The starting design is a nanobody modelled against a cold-shock domain protein from Prymnesiophyceae algae. Its CDR2 lies on an aromatic patch, its CDR3 runs along a neighboring strand, and CDR1 adds a salt bridge. All structures and binding changes here are computed, and none is confirmed by measurement.

Target: MPPRATIALLLASACQGRPNTATRVADPEPAPSGKCKWFDVQKGFGFIDVENQEQDLFVHQTDIKAKGFRSLAEGEALEFKVSRDAKTNKLKAIEVTGPGGDFVEGAPREPYYDDDGY

Starting design: DVQLVESGGGLVQPGGSLRLSCAASGRTFSRYDMGWFRQAPGKAREFVVAITTNGYSYDAVSLEGRFTISRDNAKNTVYLQINSLRPEDTAVYYCASQDHRRSGSLSRESAADYWGQGTLVTVSS

Computed backbone of the complex, before any changes:
């Protein structure tokens, strides 16, 4: 029983493991993803809670891929690209879609009745 | 826990300006959206303005942009600049914070995690 040789082979295998394709050079950068933190339908903008990021990302309704009215539902899963807004010099989301490039779900058509003024 | 302490309130004349400060202590300040609310005598507390962790600001439409928020993460402080003061701006002004991971806009009072004690602004006319 050569346990040390076996351990060394296991360590080498673990370092070489198939699921580690993300560690190879030239791995494609994963598409940014996140969830809608909130979206203001009247003002036409909101923020995305970006996966594995400390800062939220601005999104404007004109950058949303929707079938109809461009909006986002709180908590919906999103994919997007990051761009720098020339006017504000801050980062924003562009080409905002649902998972796999689908249309977003979008905000609910409206609240149950007349809202309470929010 | 986060503790929020407002300061800078006082008596001002109509048409004047005032700058309020809100000092935060406790948890990491940079993880919080920060905002200001106000409560006039006999009225419900209402949203004024908020600023996100990445520096975007948004305000109540009815305030016509007279209220400007800023933050200094190095000093753990958020500021409210109030311009063109009117008698109807007389209120207790409250600082509020929301963890940026929490869903919902800080424009909703229920989305705030922490509140300050308030600072009184009186606009005499």
């Amino acid at each position: 029983m050569p346990p040390r040789a076996t351990i060394a082979l296991l360590l080498a295998s673990a370092c070489q493991g198939r699921p580690n394709t993300a560690t190879r050079v030239a791995d494609p950068e994963p598409a940014p993803s996140g969830k809608c933190k909130w979206f203001d339908v009247q003002k036409g903008f909101g923020f995305i809670d970006v996966e594995n990021q400390e800062q939220d990302l601005f999104v404007h309704q004109t950058d949303i891929k929707a079938k109809g009215f461009r909006s986002l539902a709180e908590g919906e899963a999103l994919e997007f690209k990051v761009s720098r807004d020339a006017k504000t010099n801050k980062l924003k989301a562009i080409e905002v879609t649902g998972p796999g490039g689908d249309f977003v779900e979008g905000a609910p058509r409206e609240p149950y009745y007349d809202d309470d003024g929010y | 826990d986060v503790q929020l302490v407002e300061s800078g309130g006082g008596l001002v004349q109509p048409g004047g300006s005032l700058r309020l400060s809100c000092a935060a202590s406790g948890r990491t300040f940079s993880r919080y959206d920060m905002g200001w609310f106000r409560q006039a005598p006999g009225k419900a507390r209402e949203f004024v303005v908020a600023i996100t962790t990445n520096g975007y600001s948004y305000d109540a439409v009815s305030l016509e942009g007279r209220f400007t928020i800023s933050r200094d993460n190095a000093k753990n402080t958020v500021y409210l600049q109030i311009n063109s003061l009117r008698p109807e701006d007389t209120a207790v002004y409250y600082c509020a914070s929301q963890d940026h991971r929490r869903s919902g806009s800080l424009s909703r009072e229920s989305a705030a995690d922490y509140w300050g004690q308030g600072t009184l602004v009186t606009v005499s006319s």

Numbering is sequential along each chain. Substitutions are always in the binder, and each candidate is compared with the template, the best design so far.

## Candidate 1

Binder R101 and R108 form salt bridges with target D49 and E74, and binder S105 rests on target W38. R101->N, S105->Y and R108->N: keep or toss, binding-wise?

Prediction: Toss; binding worsens, and no reliable pose emerges. Asparagine is neutral, so giving up both salt bridges is a plausible cause.

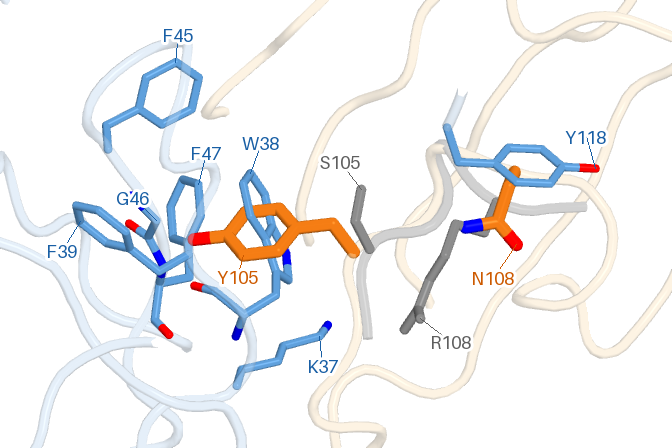
S105->Y and R108->N overlaid on the template's pose near target W38 and F45, with old side chains gray, new ones orange and target residues blue. Dashes in these pictures mark polar contacts in a single prediction; the text counts only contacts that most of the models share.

## Candidate 2

Binder S30 has no steady contact, and S103 just grazes target K37 and E74. How is binding affected by S30->R and S103->R?

Prediction: Positively, and this becomes the template. R30 makes no steady contact either, while R103 lies against target G75 and binder H100 now packs against target D56. The added packing may outweigh R103's closeness to the like-charged target K35.

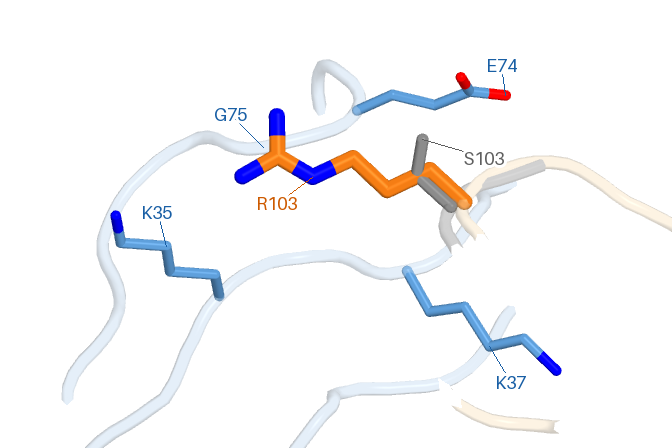
S103->R with target K35, K37, E74 and G75.

## Candidate 3

Binder Y56 sits against target F47, F58 and K90, R103 touches target G75, and G104 shares a backbone hydrogen bond with target K37. Do Y56->W, R103->M and G104->S bring about stronger binding than the template's?

Prediction: No, binding weakens, and the pose is uncertain. Tryptophan may be too large for its site, or serine may disturb the backbone pairing.

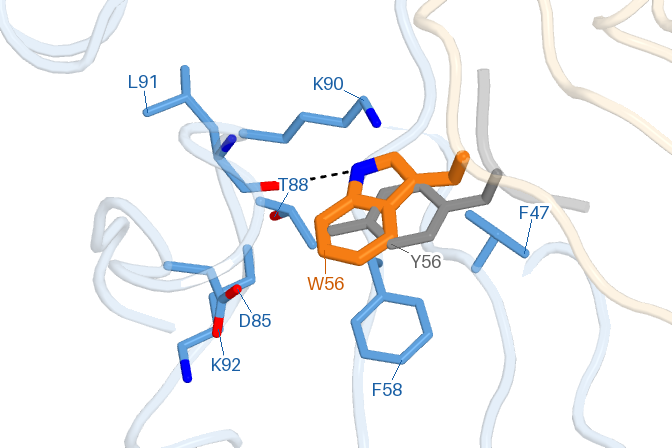
Y56->W with target F47, F58 and K90.

## Candidate 4

Binder Y56 covers target F47 and F58, while binder D59 and R101 pair with target K43 and D49. Would Y56->H, D59->E and R101->K hurt how this binder sticks?

Prediction: Yes, badly, and the model cannot place it with confidence. Both charges survive, so suspicion falls on their altered reach or on histidine's smaller, more polar ring.

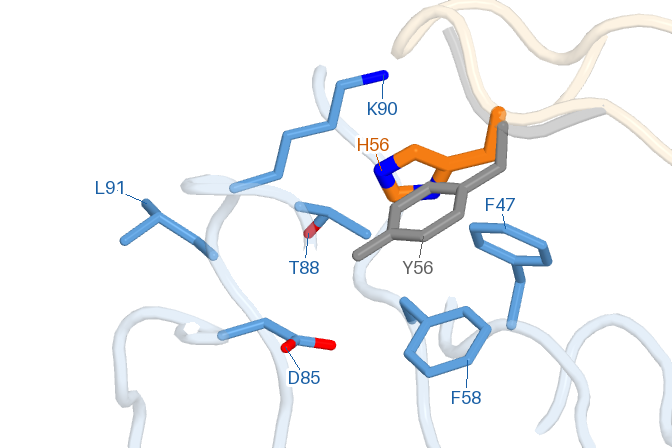
Y56->H overlaid on the template's pose near target F47, F58 and K90.

## Candidate 5

Binder D33 forms a salt bridge with target K37, T53 brushes target Q55, and Y56 lies on the aromatic patch. What is the effect of D33->E, T53->V and Y56->K on binding?

Prediction: Negative, strongly so, with no dependable pose. A flexible, charged lysine is probably a poor substitute for a ring against two phenylalanines.

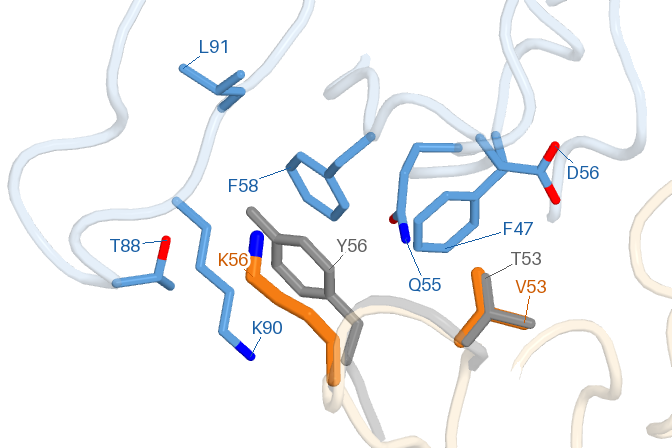
Y56->K and T53->V overlaid on the template's pose near target F47, Q55 and F58.

## Candidate 6

Binder D33 pairs with target K37, and binder Y58 leans on target W38 and F45. Does the binder bind better with D33->W and Y58->W?

Prediction: No, worse, and its placement is unresolved. Tryptophan cannot form the salt bridge, and two bulky rings may crowd the interface.

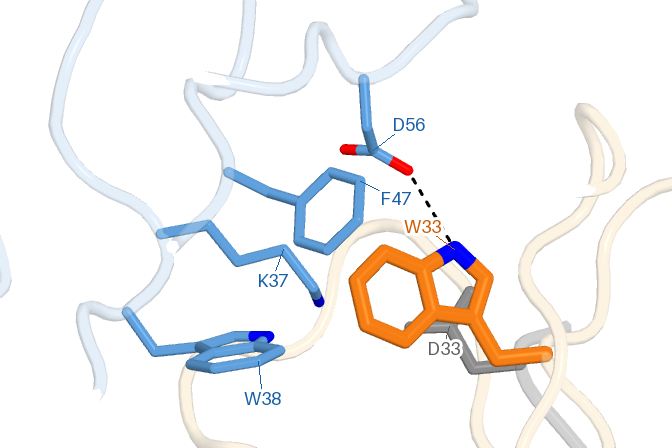
D33->W with target K37, W38, F47 and D56.

## Candidate 7

Besides the bridge from binder D33 to target K37, binder T52, Y56 and Y58 together cover target W38, F45, F47 and F58. D33->W, T52->M, Y56->L and Y58->L: keep or toss?

Prediction: Toss; binding worsens greatly, with no trustworthy pose. The replacements are all hydrophobic, which suggests that greasiness cannot make up for the lost flat rings and charge pair.

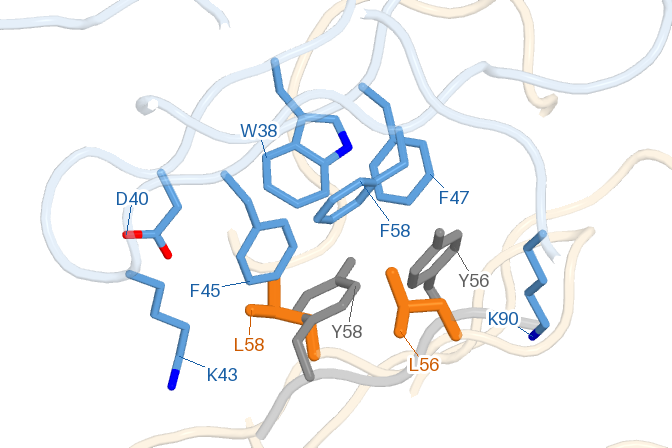
Y56->L and Y58->L with target W38, F45, F47 and F58.

## Candidate 8

Binder D33 bridges to target K37 close to the like-charged target D56. Binder G55 hydrogen-bonds through its backbone to target K90, S105 touches target W38, and S110 has no steady contact. How is binding affected by D33->E, G55->F, S105->A and S110->G?

Prediction: Positively, so all four carry forward. F55 and A105 keep the old contacts and G110 makes none, while E33 loses the salt bridge and stays near target D56. Any gain seems to arise nearby: binder R31 packs against target E54, and binder T53 and N54 hydrogen-bond to the backbones of target D56 and L91. No single substitution can be credited.

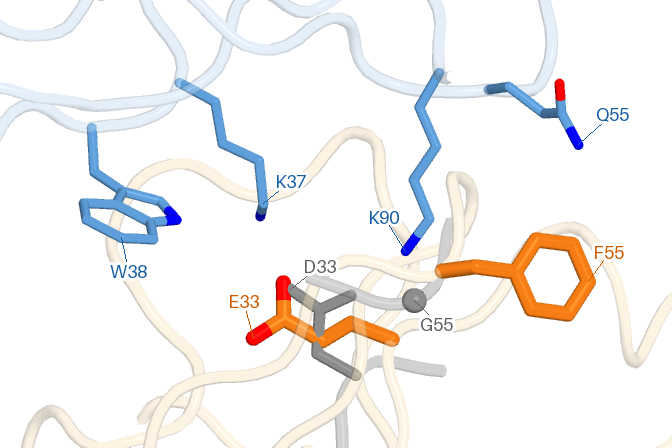
D33->E and G55->F with target K37, W38, Q55 and K90.

## Candidate 9

Binder Y32 has no steady contact, H100 touches target K37, E54 and D56, and R101 forms a salt bridge with target D49. Do Y32->S, H100->P and R101->H bring about stronger binding than the template's?

Prediction: Yes, much stronger, making this the template. Neither S32 nor P100 holds a steady contact, but H101 packs against target D49 and hydrogen-bonds to it. Binder E33 now bridges to target K37, hydrogen-bonds to target W38 and escapes its unfavorable closeness to target D56, whose side chain gains a hydrogen bond from binder T53.

Proline may reshape CDR3 and let these polar groups settle, apparently outweighing the loss of salt bridges from binder R30 and R31 to target E54. The three substitutions' shares remain unknown.

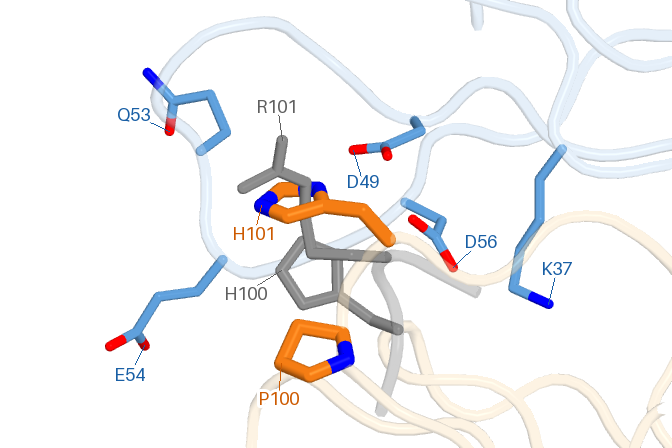
H100->P and R101->H with target K37, D49, E54 and D56.

## Candidate 10

Binder T52 and Y58 rest on target F47 and W38, G104 bonds through its backbone to target K37, and R108 pairs with target E74. Would T52->S, Y58->F, G104->T and R108->Y hurt binding?

Prediction: Yes, severely, and no convincing pose remains. The first two changes are modest, so a branched side chain at 104 or the lost charge at 108 seems likelier to blame.

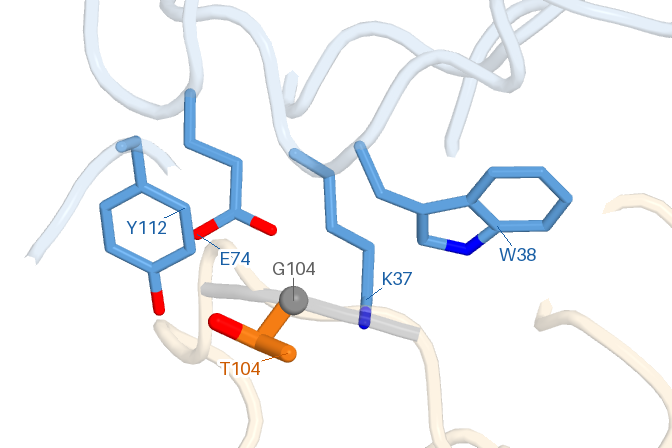
G104->T overlaid on the template's pose near target K37, W38 and E74.

## Candidate 11

Binder H101, R103 and R108 meet target D49, G75 and E74, respectively. What is the effect of H101->R, R103->S and R108->Y on binding?

Prediction: Negative, by a wide margin. R101 and S103 both hydrogen-bond to target K35, R101 through its backbone, but the contacts with target D49 and E74 disappear. Binder Y56 shifts from target F58 and K90 toward F45, and binder E33 again nears target D56. Losing the CDR3 anchors may let the whole interface slip.

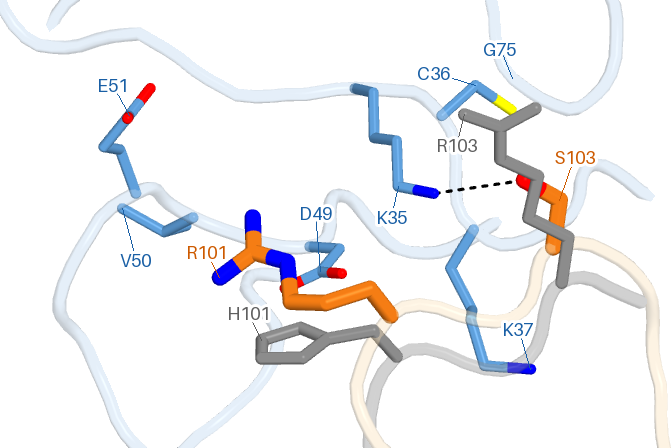
R103->S and H101->R with target K35, K37, D49 and G75.

## Candidate 12

Binder R31 lies against target E54, F55 skims target Q55 and K90, Y56 covers the aromatic patch, and R102 makes a backbone hydrogen bond to target K37. Does the binder bind better with R31->S, F55->I, Y56->F and R102->Y?

Prediction: No, far worse, and the pose is in doubt. Keeping a ring at 56 is not enough here. The missing hydroxyl or the two lost arginines could matter, but the contacts do not settle it.

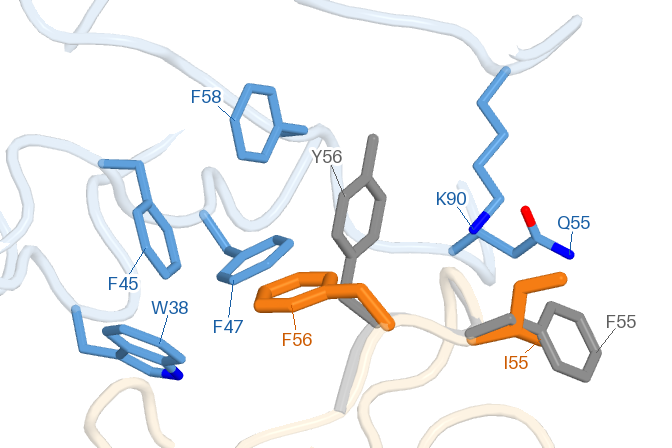
Y56->F and F55->I overlaid on the template's pose near target F47, Q55, F58 and K90.

## Candidate 13

Binder F55 sits lightly on the target, Y56 packs against target F47, F58 and K90, and G104 pairs with the backbone of target K37. F55->N, Y56->K and G104->L: keep or toss?

Prediction: Toss; binding worsens sharply, without a credible pose. Lysine would bring a like charge toward target K90, and leucine may obstruct the close approach that glycine allows.

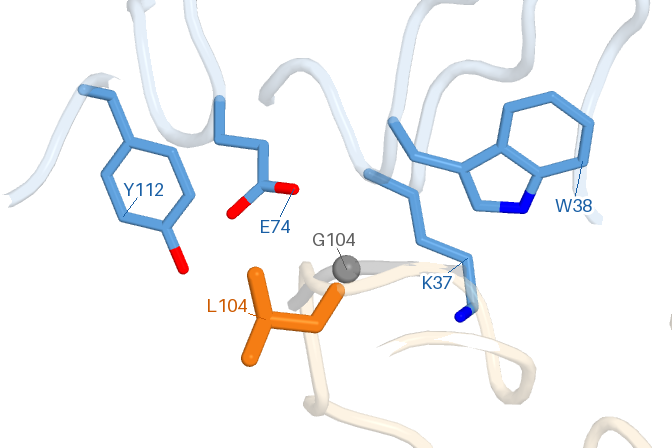
G104->L overlaid on the template's pose near target K37, W38 and E74.

## Candidate 14

Binder Y56 spans target F47, F58 and K90, P100 has no steady contact, and A105 touches target W38. How is binding affected by Y56->A, P100->K and A105->Q?

Prediction: Very negatively. K100 gains salt bridges with target D49 and D56, among other contacts, and Q105 still touches target W38. However, A56 reaches only target F47, binder E33 loses its bridge to target K37, and binder G104 loses a hydrogen bond to that lysine. The new charge pairs apparently cannot repay these losses.

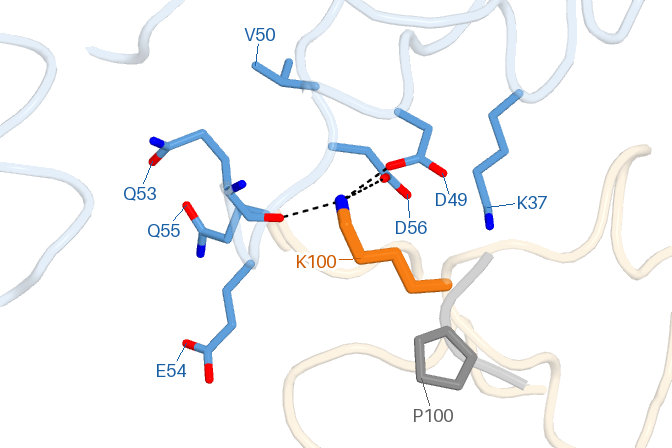
P100->K with target K37, D49, E54 and D56.

## Candidate 15

Binder Y58 packs against target W38, H101 hydrogen-bonds to target D49, and R108 bridges to target E74. Do Y58->F, H101->F and R108->F bring about stronger binding than the template's?

Prediction: No, binding weakens greatly, and the pose is unreliable. Phenylalanine offers neither a charge nor a hydrogen bond, which probably leaves both target acids without partners.

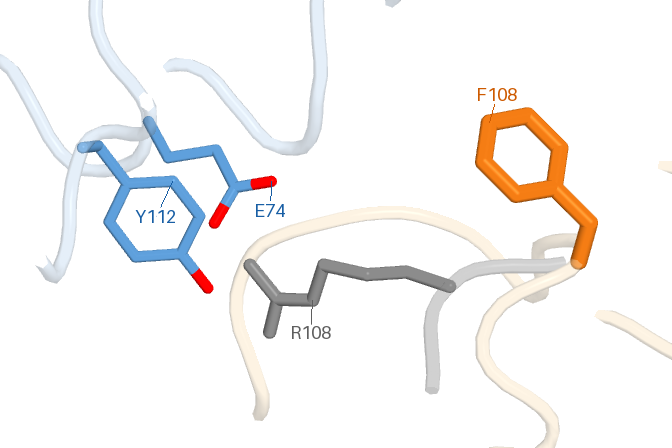
R108->F overlaid on the template's pose near target E74 and Y112.

## Candidate 16

Binder R31 and R108 meet target E54 and E74, and binder Y56 lies on target F47 and F58. Would R31->L, Y56->I and R108->W hurt binding?

Prediction: Yes, a great deal, and the binder finds no clear placement. Hydrophobic groups likely suit those glutamates poorly, and isoleucine lacks tyrosine's broad face.

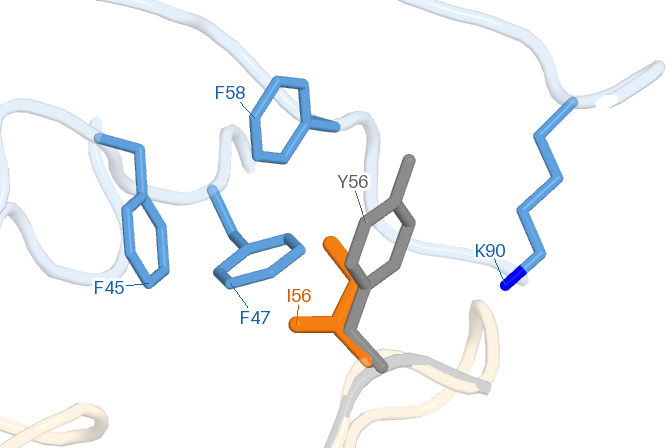
Y56->I overlaid on the template's pose near target F45, F47, F58 and K90.

## Candidate 17

Binder E33 and Q98 both engage target K37, while binder T53 and N54 hydrogen-bond to target D56. What is the effect of E33->K, T53->E, N54->S and Q98->L on binding?

Prediction: Negative, heavily so, with the pose undetermined. Lysine would face target K37 and glutamate would face target D56, probably turning two attractions into repulsions.

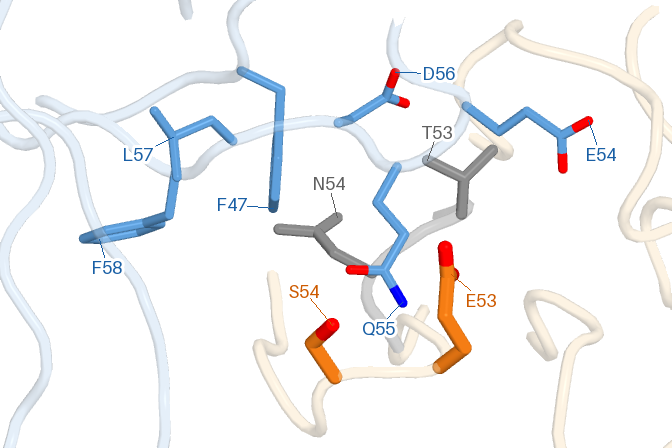
N54->S and T53->E with target F47, Q55 and D56.

## What this target favors

The best design is candidate 9, which also carries the substitutions of candidates 2 and 8. It is predicted to bind far better than the start, with a confidently modelled interface.

Final design: DVQLVESGGGLVQPGGSLRLSCAASGRTFRRSEMGWFRQAPGKAREFVVAITTNFYSYDAVSLEGRFTISRDNAKNTVYLQINSLRPEDTAVYYCASQDPHRRGALSREGAADYWGQGTLVTVSS

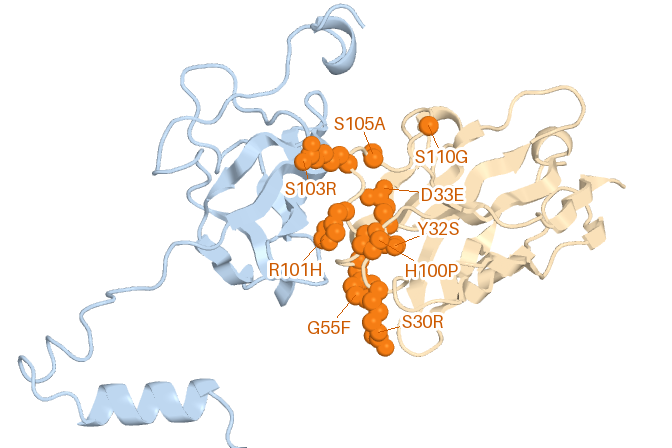
The final complex, with the target pale blue, the binder pale orange and side chains that differ from the start as orange spheres.

The predictions favor tyrosines at binder 56 and 58, the first against target F47, F58 and K90 and the second against target W38. Target K37 is the polar hub, served by an acid at binder 33, glutamine at 98, and the backbone at 102 and 104, where glycine is preferred.

The target's acids favor polar partners: binder T53 and N54 for target D56, binder H101 for target D49, and binder R108 for target E74. Around these, the best model has proline at binder 100, arginine at 103 and a small alanine at 105.

The predictions argue against replacing either tyrosine, adding a side chain at 104, putting hydrophobic groups opposite the acids, or reversing the charge at 33. Since every candidate combines substitutions, these preferences are inferred from patterns, and none is established for a position on its own.